Mutating an antibody Fv against a Rhodobacterales antitoxin domain protein

The target was the antitoxin Xre/MbcA/ParS-like toxin-binding domain-containing protein from Rhodobacterales.

Target sequence (its residues carry no prefix): MINKPTGGTSRANHERDGSGLTDLCARLVQKYVLDCQKFSAFYTGTATRPVWDRILNEVTGNEELAAEFSMRPQPYFDGQSIVSHCTTQEGIQAVEGFLTQVEYGVYA

Starting Fv (H: for heavy and L: for light, each chain numbered sequentially): VH: QVQLVQSGAEVKKPGASVKVSCKASGYTDLFYYYHWVRQAPGQGLEWMGRINPASGKAKYAPRLQDRVTMTRDTSTSTVYMELSSLRSEDTAVYYCARGSIMPGGSDLVWGQGTTVTVSS VL: DVVMTQSPLSLPVTLGQPASISCKSSQSLLHSDGNNYLNWFQQRPGQSPRRLIYKASNRASGVPDRFSGSGSGTDFTLKISRVEAEDVGVYYCMQSIQIHPTFGQGTRLEIK

Structure prediction before any mutation:
């Protein structure tokens, strides 16, 4: 917004919103960048690429849906994403078990 | 609330094929399995297979895998079950059921059933 | 195939009294994740089936708390603490430990 004259109309009504919004947007951008870095490590990792392939081919059929599915908080993992859980070998095994239940969970 | 509406009753001769449809009202998400379960007169339930409409992947009961095909049309929120080479033993009510693909899901919704009669 | 065997096949019960249905499997339903993949279904007369219990003991959404499931391995039980008129129907157990699930033969619950 270009500078406007301050003669008789209060501008105080919008100062908090503008400043607070800028800070919130900066934090959202930082979070998005960090999430993309975690996803990139998951996508390119030798031990985790098969997990990605399984999600894409068996669960979602679509790369954007697969990325969203792998990054969303999972109640099964106490709010951790699949991407975050796959940072350890034990986590990878737990995620493989979870995906098996997804495939076999006909009535679960 | 979601409802599954199945196609109407069918009368077929042995050797023919039947294709039953199951349409979901209120489509929102693709992360559901659609199952097909049949029940012959006076008999129990038999699982036939399921399809993931997001991926198009299906799995079939081994007894039926040579004769059953499950497909979907995501634009109409409809899944299909086709059973070929019909026999009198295939006379049954055919149900579709939708469930979340997520473990621990409790929301299983059933269609009203489609009666298929195979007689000469 | 995993064979599921229910008993009794016919269960007359007095209104307000408890009911118990047994289901036995030919193989263990206990998965390495610690869960038993056993489900219970109810089919009221003239209606589609509905799920009551999943993973042996968890009630499905909207199922009254008078229904409970228990058991592990190969032996499972469905209990109704106080039978109501609307509980009339056929009850099925189903294993989902295998990629292809199988049902028990059913238990017909009737009010005496």
């Amino acid at each position: 917004m270009i500078n406007k004259p301050t003669g008789g109309t209060s501008r105080a009504n919008h100062e908090r919103d503008g400043s607070g919004l800028t800070d919130l947007c900066a934090r959202l951008v930082q979070k998005y960048v960090l999430d993309c870095q975690k996803f990139s490590a998951f996508y390119t990792g030798t031990a985790t690429r098969p997990v990605w392939d399984r999600i894409l081919n068996e669960v979602t059929g679509n790369e954007e849906l697969a990325a969203e599915f792998s990054m969303r908080p999972q109640p099964y993992f106490d709010g951790q994403s699949i991407v975050s859980h796959c940072t350890t070998q034990e986590g990878i095994q737990a995620v493989e078990g979870f995906l098996t239940q997804v495939e076999y969970g006909v009535y679960a | 609330q979601v409802q599954l509406v199945q196609s109407g009753a069918e009368v077929k001769k042995p050797g023919a094929s039947v294709k039953v449809s199951c349409k979901a009202s209120g489509y929102t998400d693709l992360f559901y399995y659609y199952h097909w379960v049949r029940q012959a007169p006076g008999q129990g339930l038999e699982w036939m297979g399921r399809i993931n409409p997001a991926s198009g992947k299906a799995k079939y009961a081994p007894r039926l895998q040579d004769r059953v095909t499950m497909t979907r049309d995501t634009s109409t929120s409809t899944v299909y079950m086709e059973l070929s080479s019909l026999r009198s033993e295939d006379t049954a009510v055919y149900y579709c059921a939708r469930g979340s693909i997520m473990p621990g899901g409790s929301d299983l919704v059933w269609g009203q059933g489609t009666t298929v009669t195979v007689s000469s | 195939d995993v064979v599921m065997t229910q008993s009794p096949l016919s269960l007359p019960v007095t209104l307000g009294q408890p009911a118990s249905i047994s289901c036995k499997s030919s193989q263990s339903l206990l998965h390495s994740d610690g869960n038993n993949y056993l489900n219970w279904f109810q089919q009221r007369p003239g209606q589609s089936p509905r799920r009551l219990i999943y993973k042996a003991s968890n009630r499905a959404s909207g199922v009254p708390d008078r229904f409970s499931g228990s058991g592990s391995g190969t032996d499972f039980t469905l209990k109704i603490s106080r039978v109501e008129a609307e509980d009339v129907g056929v009850y099925y157990c189903m294993q989902s430990i295998q990629i292809h699930p199988t049902f028990g033969q059913g238990t017909r619950l009737e009010i005496k």

All structures and binding outcomes here were estimated by computation, and none has been measured.

Following L:Y37F, the first mutant was predicted to bind less tightly than the starting design. L:Y37, in CDR-L1, had made a hydrogen bond to the target's Q101, and phenylalanine lacks the hydroxyl for it. Losing that bond may have been the cost, but the mutant could not be placed on the target reliably enough to tell. The tyrosine stayed.

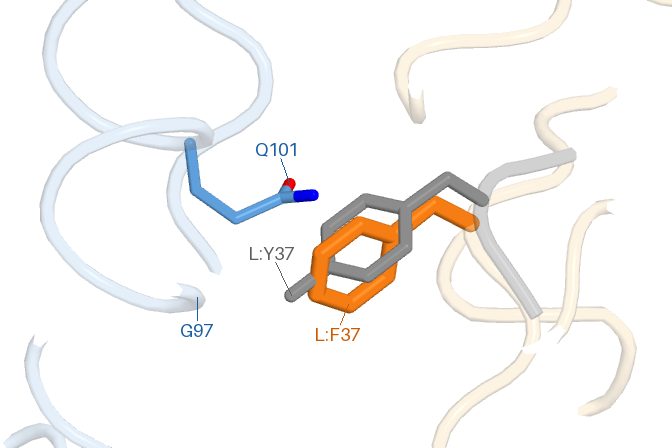
L:Y37F near target G97 and Q101, with the old binder laid onto the new pose, the old side chain in gray, the new one in orange and target residues in blue. Throughout, dashed lines are the polar contacts of just the one model drawn; the text follows the consensus of the predictions, so the two can differ.

Adding H:Y33Q to the starting design was expected to make binding weaker. This CDR-H1 tyrosine had hydrogen-bonded to the backbone of target V102 and rested against V102 and E103. Glutamine can also donate a hydrogen bond, but perhaps lacked the reach. Its own contacts were uncertain, and the mutation was dropped.

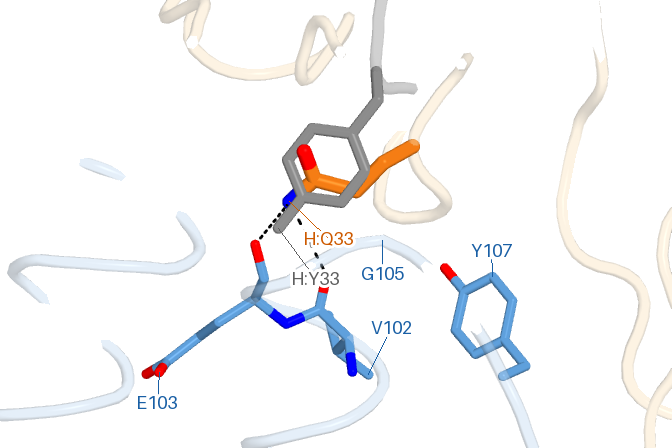
H:Y33Q with target V102, E103, G105 and Y107.

The computed binding call for H:F31N was a large loss. In CDR-H1, the ring of H:F31 had lain against target T60, F69 and R72. A small polar amide would probably cover that patch poorly, although no dependable model of the mutant complex emerged to show it. The starting design remained the best so far.

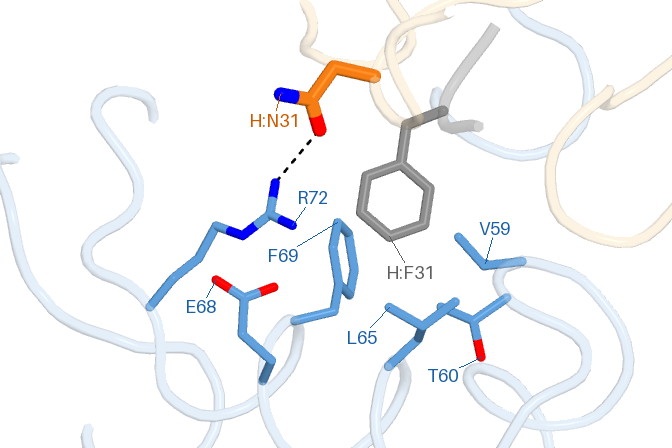
H:F31N with target residues including T60, L65, F69 and R72.

When the binder took on H:P53F and H:G105I, its predicted engagement with the target was enhanced. Position H:53, in CDR-H2, had no consistent target contact before or after. In CDR-H3, H:G105 had grazed A108, while the isoleucine found no steady partner.

The differences appeared elsewhere. H:D29 gained a salt bridge with R72, H:L30 settled against L65, and H:K57 hydrogen-bonded to the backbone of N57, while H:H35 left V106 and H:N52 lost its bond to the E58 backbone. Replacing proline or glycine changes which backbone shapes are accessible, so the loops may have adjusted. Neither mutation could be credited alone, and both were carried forward in the best design so far.

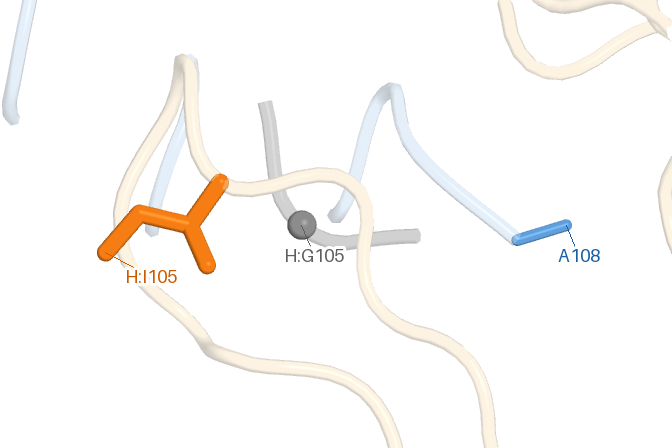
H:G105I with target A108.

With L:I99V, the binder was expected to bind about as tightly as that double mutant. The CDR-L3 isoleucine had only brushed target Y104, whereas the smaller valine packed against it, but L:S96 lost its packing on V106. The two small changes may have cancelled, and the mutation was not adopted.

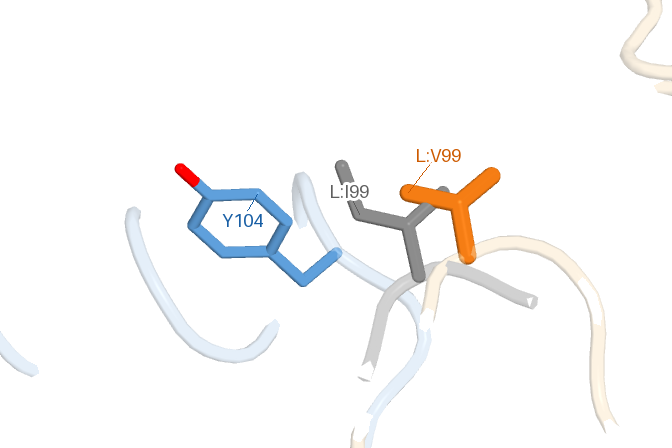
L:I99V with target Y104.

Following H:F31Y and H:Y33L, the binder was predicted to bind less tightly than the best design so far. The phenylalanine's packing on T60, F69 and R72 gave way to glancing tyrosine contacts with T60, L65, E68 and R72. Leucine at H:33 still met G105, but its side chain could not hydrogen-bond to the V102 backbone. The H:D29 salt bridge and the contact between H:M102 and Q74 also disappeared. Either mutation could have been responsible, and neither was kept.

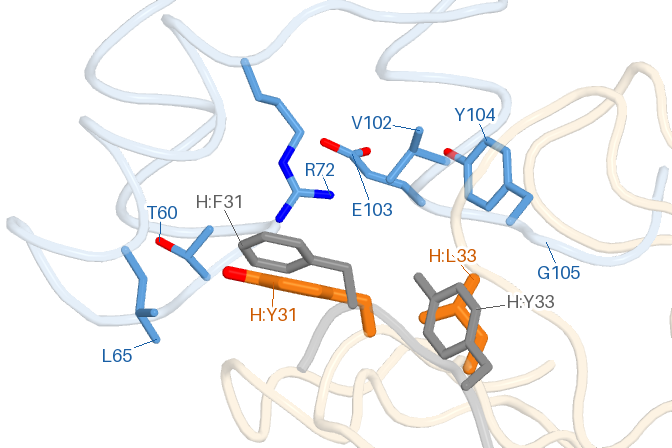
H:F31Y and H:Y33L with target residues including T60, R72, V102 and G105.

Adding H:P103L was expected to weaken binding. This CDR-H3 proline had nestled among target Y76, F98, Q101, V102 and Y107, while leucine only skimmed P75, Y76 and F98. Both residues are nonpolar, so the compact ring or its restraint on the backbone probably mattered beyond simple hydrophobicity. H:M102 picked up a contact with R72, but that did not compensate, and the proline was retained.

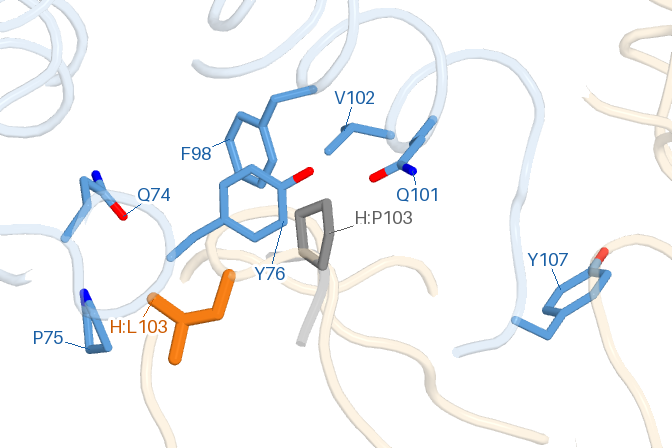
H:P103L with target residues including P75, Y76, F98, V102 and Y107.

The modelled binding call for L:Y54R was essentially no change. This framework tyrosine had no steady contact with the target, and arginine only just reached A108. Nearby, V106 gained packing from H:H35 and lost it from L:S96. The position seemed too peripheral to matter much, and the best design so far was unchanged.

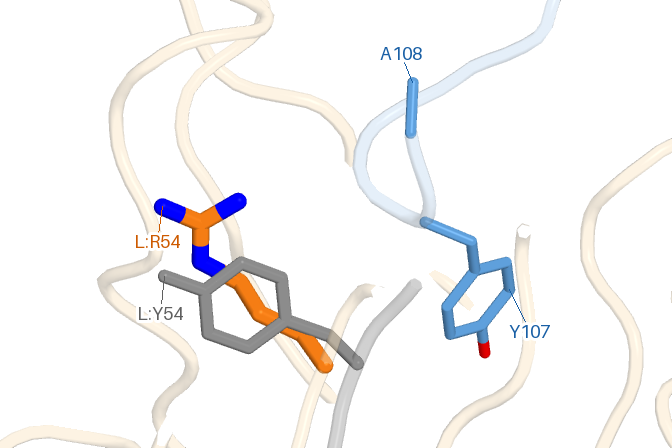
L:Y54R with target Y107 and A108.

When the binder took on L:I99M, its predicted engagement was roughly preserved. The flexible methionine turned a light touch on Y104 into proper packing, while H:M102 lost its contact with Q74. As with valine, closer contact with Y104 brought no clear benefit, so the mutation was left out.

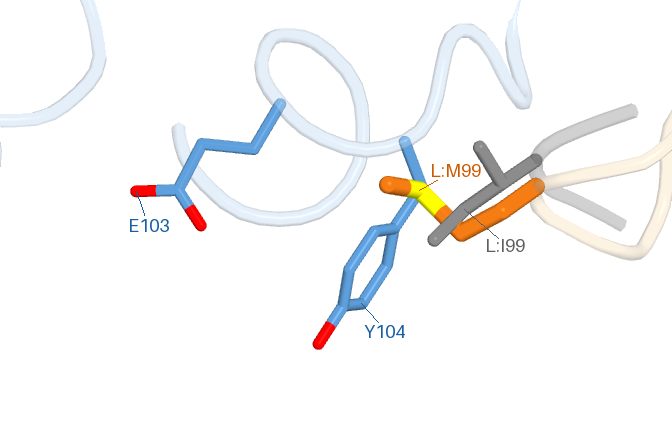
L:I99M with target E103 and Y104.

With H:S55F and L:S96F, the binder was expected to bind less tightly. In CDR-H2, the new ring at H:55 kept the serine's contact with T60 and added G61. In CDR-L3, L:S96 had packed against V106 and hydrogen-bonded to its backbone, whereas phenylalanine lay against Q101, Y104 and G105.

The whole binder shifted, gaining contacts that included a salt bridge from H:R50 to E103, but pulling H:D29, H:L30 and H:F31 off R72, L65 and F69, respectively. Extra bulk at one or both serine sites may have forced the move. The pair was discarded.

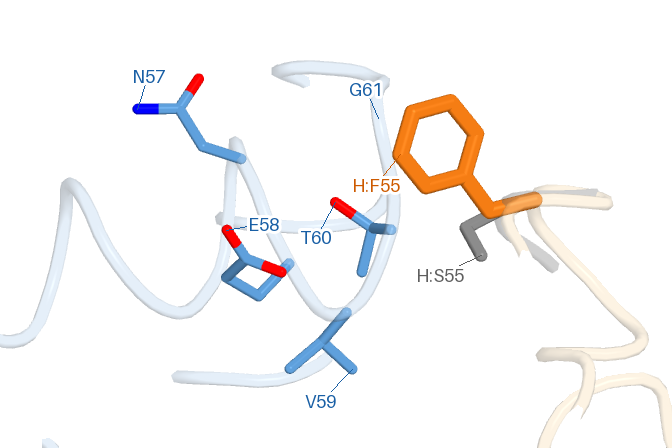
H:S55F with the target stretch from N57 to G61.

Following H:S55T and L:Y37N, the binder was predicted to hold the target less tightly. Threonine sat against T60 much as serine had. L:Y37 had only a marginal contact with Q101 in the best design so far, and the shorter asparagine made no lasting contact. H:N52 regained its bond to the E58 backbone, L:H31 met Q101 and L:D33 met Y76, but H:D29 parted from R72 and H:M102 from Q74. These contacts did not single out either mutation, and both were dropped.

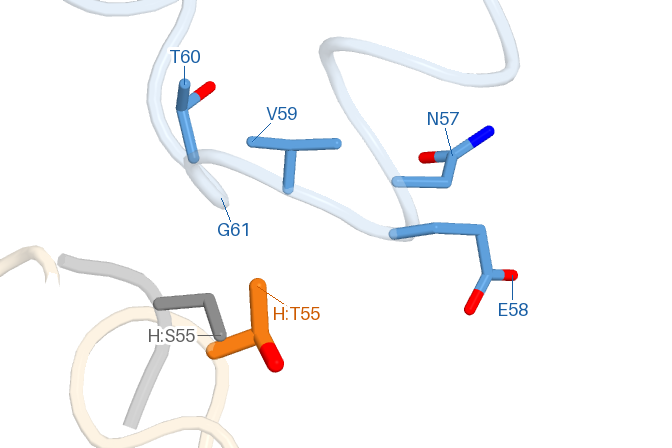
H:S55T with target N57, E58, V59, T60 and G61.

Adding H:Y33R was expected to make little difference to binding. Arginine kept the hydrogen bond to the V102 backbone, although the packing on G105 went, as did the H:D29 salt bridge and the H:M102 contact with Q74. Set beside the earlier glutamine mutant, this suggested that a sufficiently long hydrogen-bond donor could stand in for tyrosine. With no gain, H:Y33 stayed.

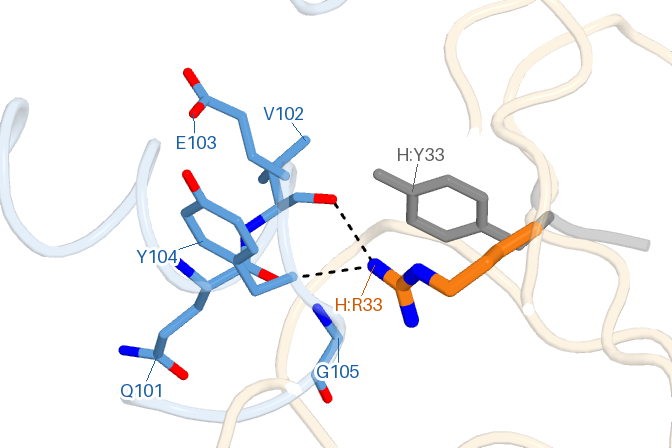
H:Y33R with the target stretch from Q101 to G105.

The computed binding call for H:F31V with H:R50K was a large loss. H:F31 had covered T60, F69 and R72, and H:R50 in CDR-H2 had hydrogen-bonded to the E103 backbone. Valine offers much less surface than phenylalanine, while lysine keeps arginine's charge but changes its reach and bonding geometry. The mutant had no trustworthy pose, so either explanation remained a guess, and the pair was rejected.

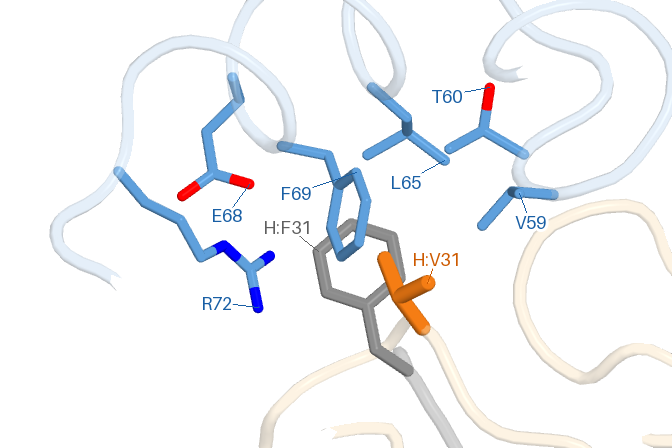
H:F31V with target residues including T60, L65, F69 and R72.

When the binder took on H:F31E and H:P103K, its predicted engagement was impaired. Glutamate formed a salt bridge with R72 but gave up the ring's packing. Lysine left the proline's largely aromatic pocket and made only faint contact with Y107 and A108. The binder moved, with H:Y33 switching its backbone bond from V102 to E58, and H:D29 and H:L30 losing their partners. Charges were probably a poor exchange for nonpolar packing at one or both sites, and neither was kept.

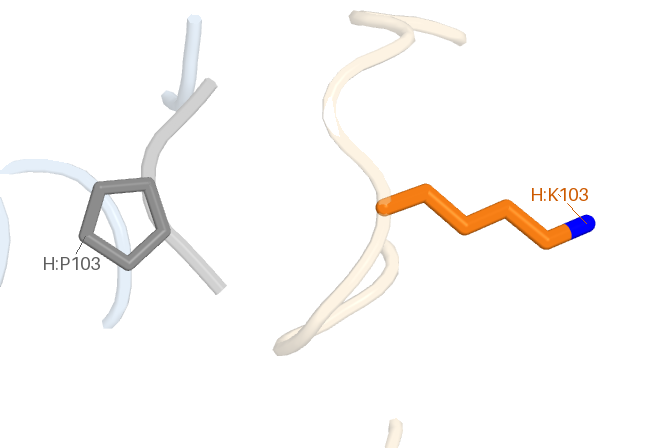
H:P103K with the old binder laid onto the new pose and no target residue close enough to be drawn.

With H:Y33T and L:S96N, the binder was expected to bind less tightly. Threonine merely grazed V102 and G105, without the tyrosine's bond to the V102 backbone. Asparagine still packed against V106 but lacked the serine's bond to its backbone. Each mutation thus removed a hydrogen bond to the target's main chain, a plausible cause of the loss, though their shares could not be separated. Both were set aside.

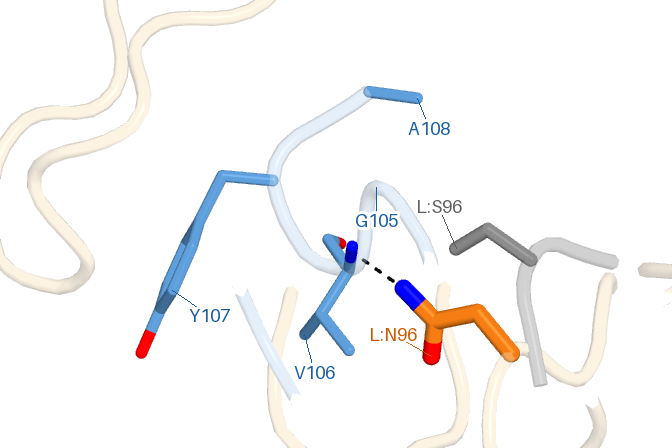
L:S96N with target G105, V106, Y107 and A108.

Following H:N52S and H:S100D, the binder was predicted to bind far less tightly. Serine at H:52 in CDR-H2 kept the hydrogen bond to the V59 backbone, H:100 in CDR-H3 had no steady target contact in either form, and L:Y37 even gained packing on Q101. The contacts did not explain the result. The new charge might have disturbed CDR-H3, but it was never tested alone, and the pair was dropped.

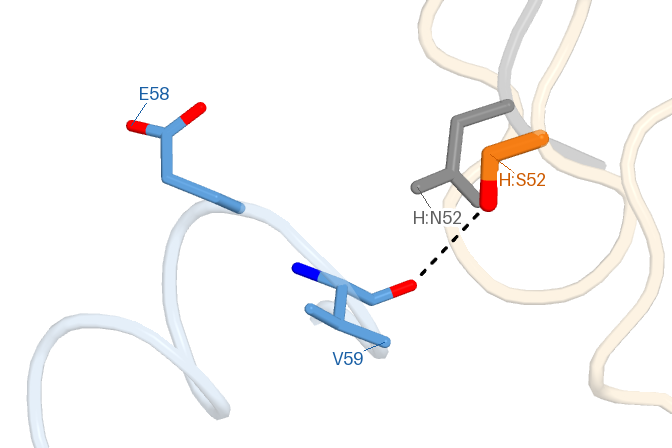
H:N52S with target E58 and V59.

Adding L:Y37I and L:I99V was expected to make binding tighter. Where the tyrosine had hardly reached Q101, isoleucine packed against V106 and Y107, and valine at L:99 again closed up on Y104. More of CDR-L1 joined in, with L:H31 meeting Q101 and both L:D33 and L:N35 hydrogen-bonding to Y107, although H:M102 lost Q74.

Because L:I99V alone had been neutral on the same background, L:Y37I was the likely driver, alone or in concert with it. A branched aliphatic side chain seemed to fit here in a way that phenylalanine and asparagine had not. Both mutations entered the best design so far.

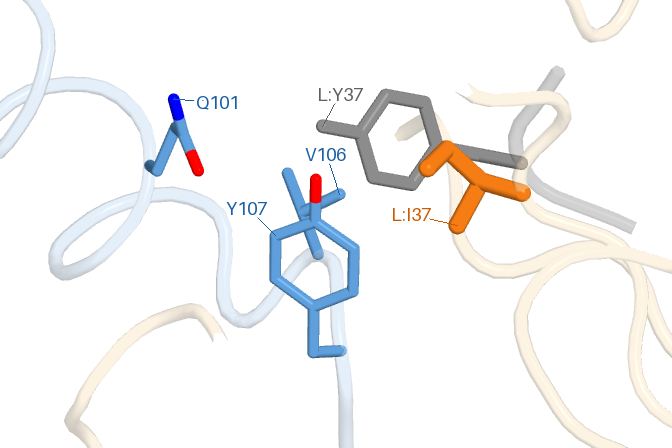
L:Y37I with target Q101, V106 and Y107.

The modelled binding call for H:M102E on that background was a gain. The CDR-H3 methionine had packed only against F69. Glutamate kept that contact, formed a salt bridge with R72, and both packed against and hydrogen-bonded to Q74. It probably suited this mixed patch because its methylene groups could lie on the ring while its carboxylate reached the polar neighbours. Elsewhere, H:I101 gained F69, H:I105 gained P75, and H:F31 traded T60 for E68. The mutation was kept.

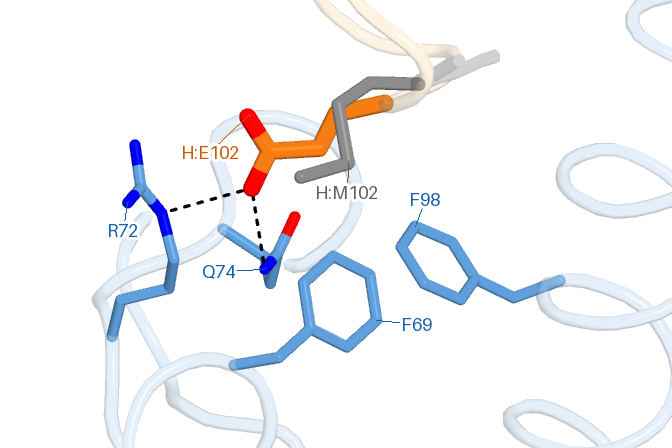
H:M102E with target F69, R72, Q74 and F98.

The best design overall carried H:P53F, H:M102E, H:G105I, L:Y37I and L:I99V. It was predicted to bind far better than the starting Fv, with moderate confidence in the modelled interface.

Final sequence: VH: QVQLVQSGAEVKKPGASVKVSCKASGYTDLFYYYHWVRQAPGQGLEWMGRINFASGKAKYAPRLQDRVTMTRDTSTSTVYMELSSLRSEDTAVYYCARGSIEPGISDLVWGQGTTVTVSS VL: DVVMTQSPLSLPVTLGQPASISCKSSQSLLHSDGNNILNWFQQRPGQSPRRLIYKASNRASGVPDRFSGSGSGTDFTLKISRVEAEDVGVYYCMQSIQVHPTFGQGTRLEIK

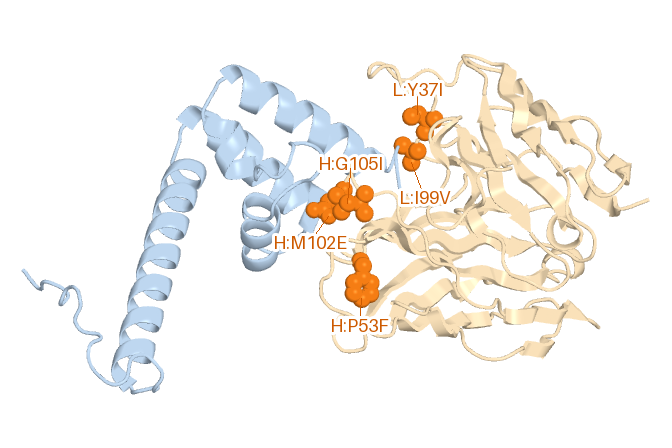
The whole final complex, with the target in pale blue, the binder in pale orange and the side chains that differ from the start as orange spheres.

Taken together, the predictions favored nonpolar side chains of particular shapes at the main packing sites. These were phenylalanine at H:31 against target L65, E68, F69 and R72, proline at H:103 among Y76, F98, V102 and Y107, and isoleucine at L:37 against V106 and Y107. They favored an acid at H:102, where it could reach R72 and Q74 without giving up F69. H:F53 and H:I105 were favored as a pair, possibly through loop shape.

The better models also held the target's backbone with hydrogen bonds, from H:Y33 to V102, H:R50 to E103, H:N52 to V59 and L:S96 to V106. The evidence was clearest at H:33, where a long donor, tyrosine or arginine, was preferred. L:54 and L:99 tolerated the substitutions tried.

The predictions argued against replacing H:F31 or H:P103, shortening H:33, or putting phenylalanine at L:37. With less certainty, because the mutations came in pairs, they also disfavored enlarging H:S55 or L:S96, and the combination of H:N52S with H:S100D fared especially badly. New salt bridges were not enough to improve predicted binding when the binder shifted and lost its existing packing.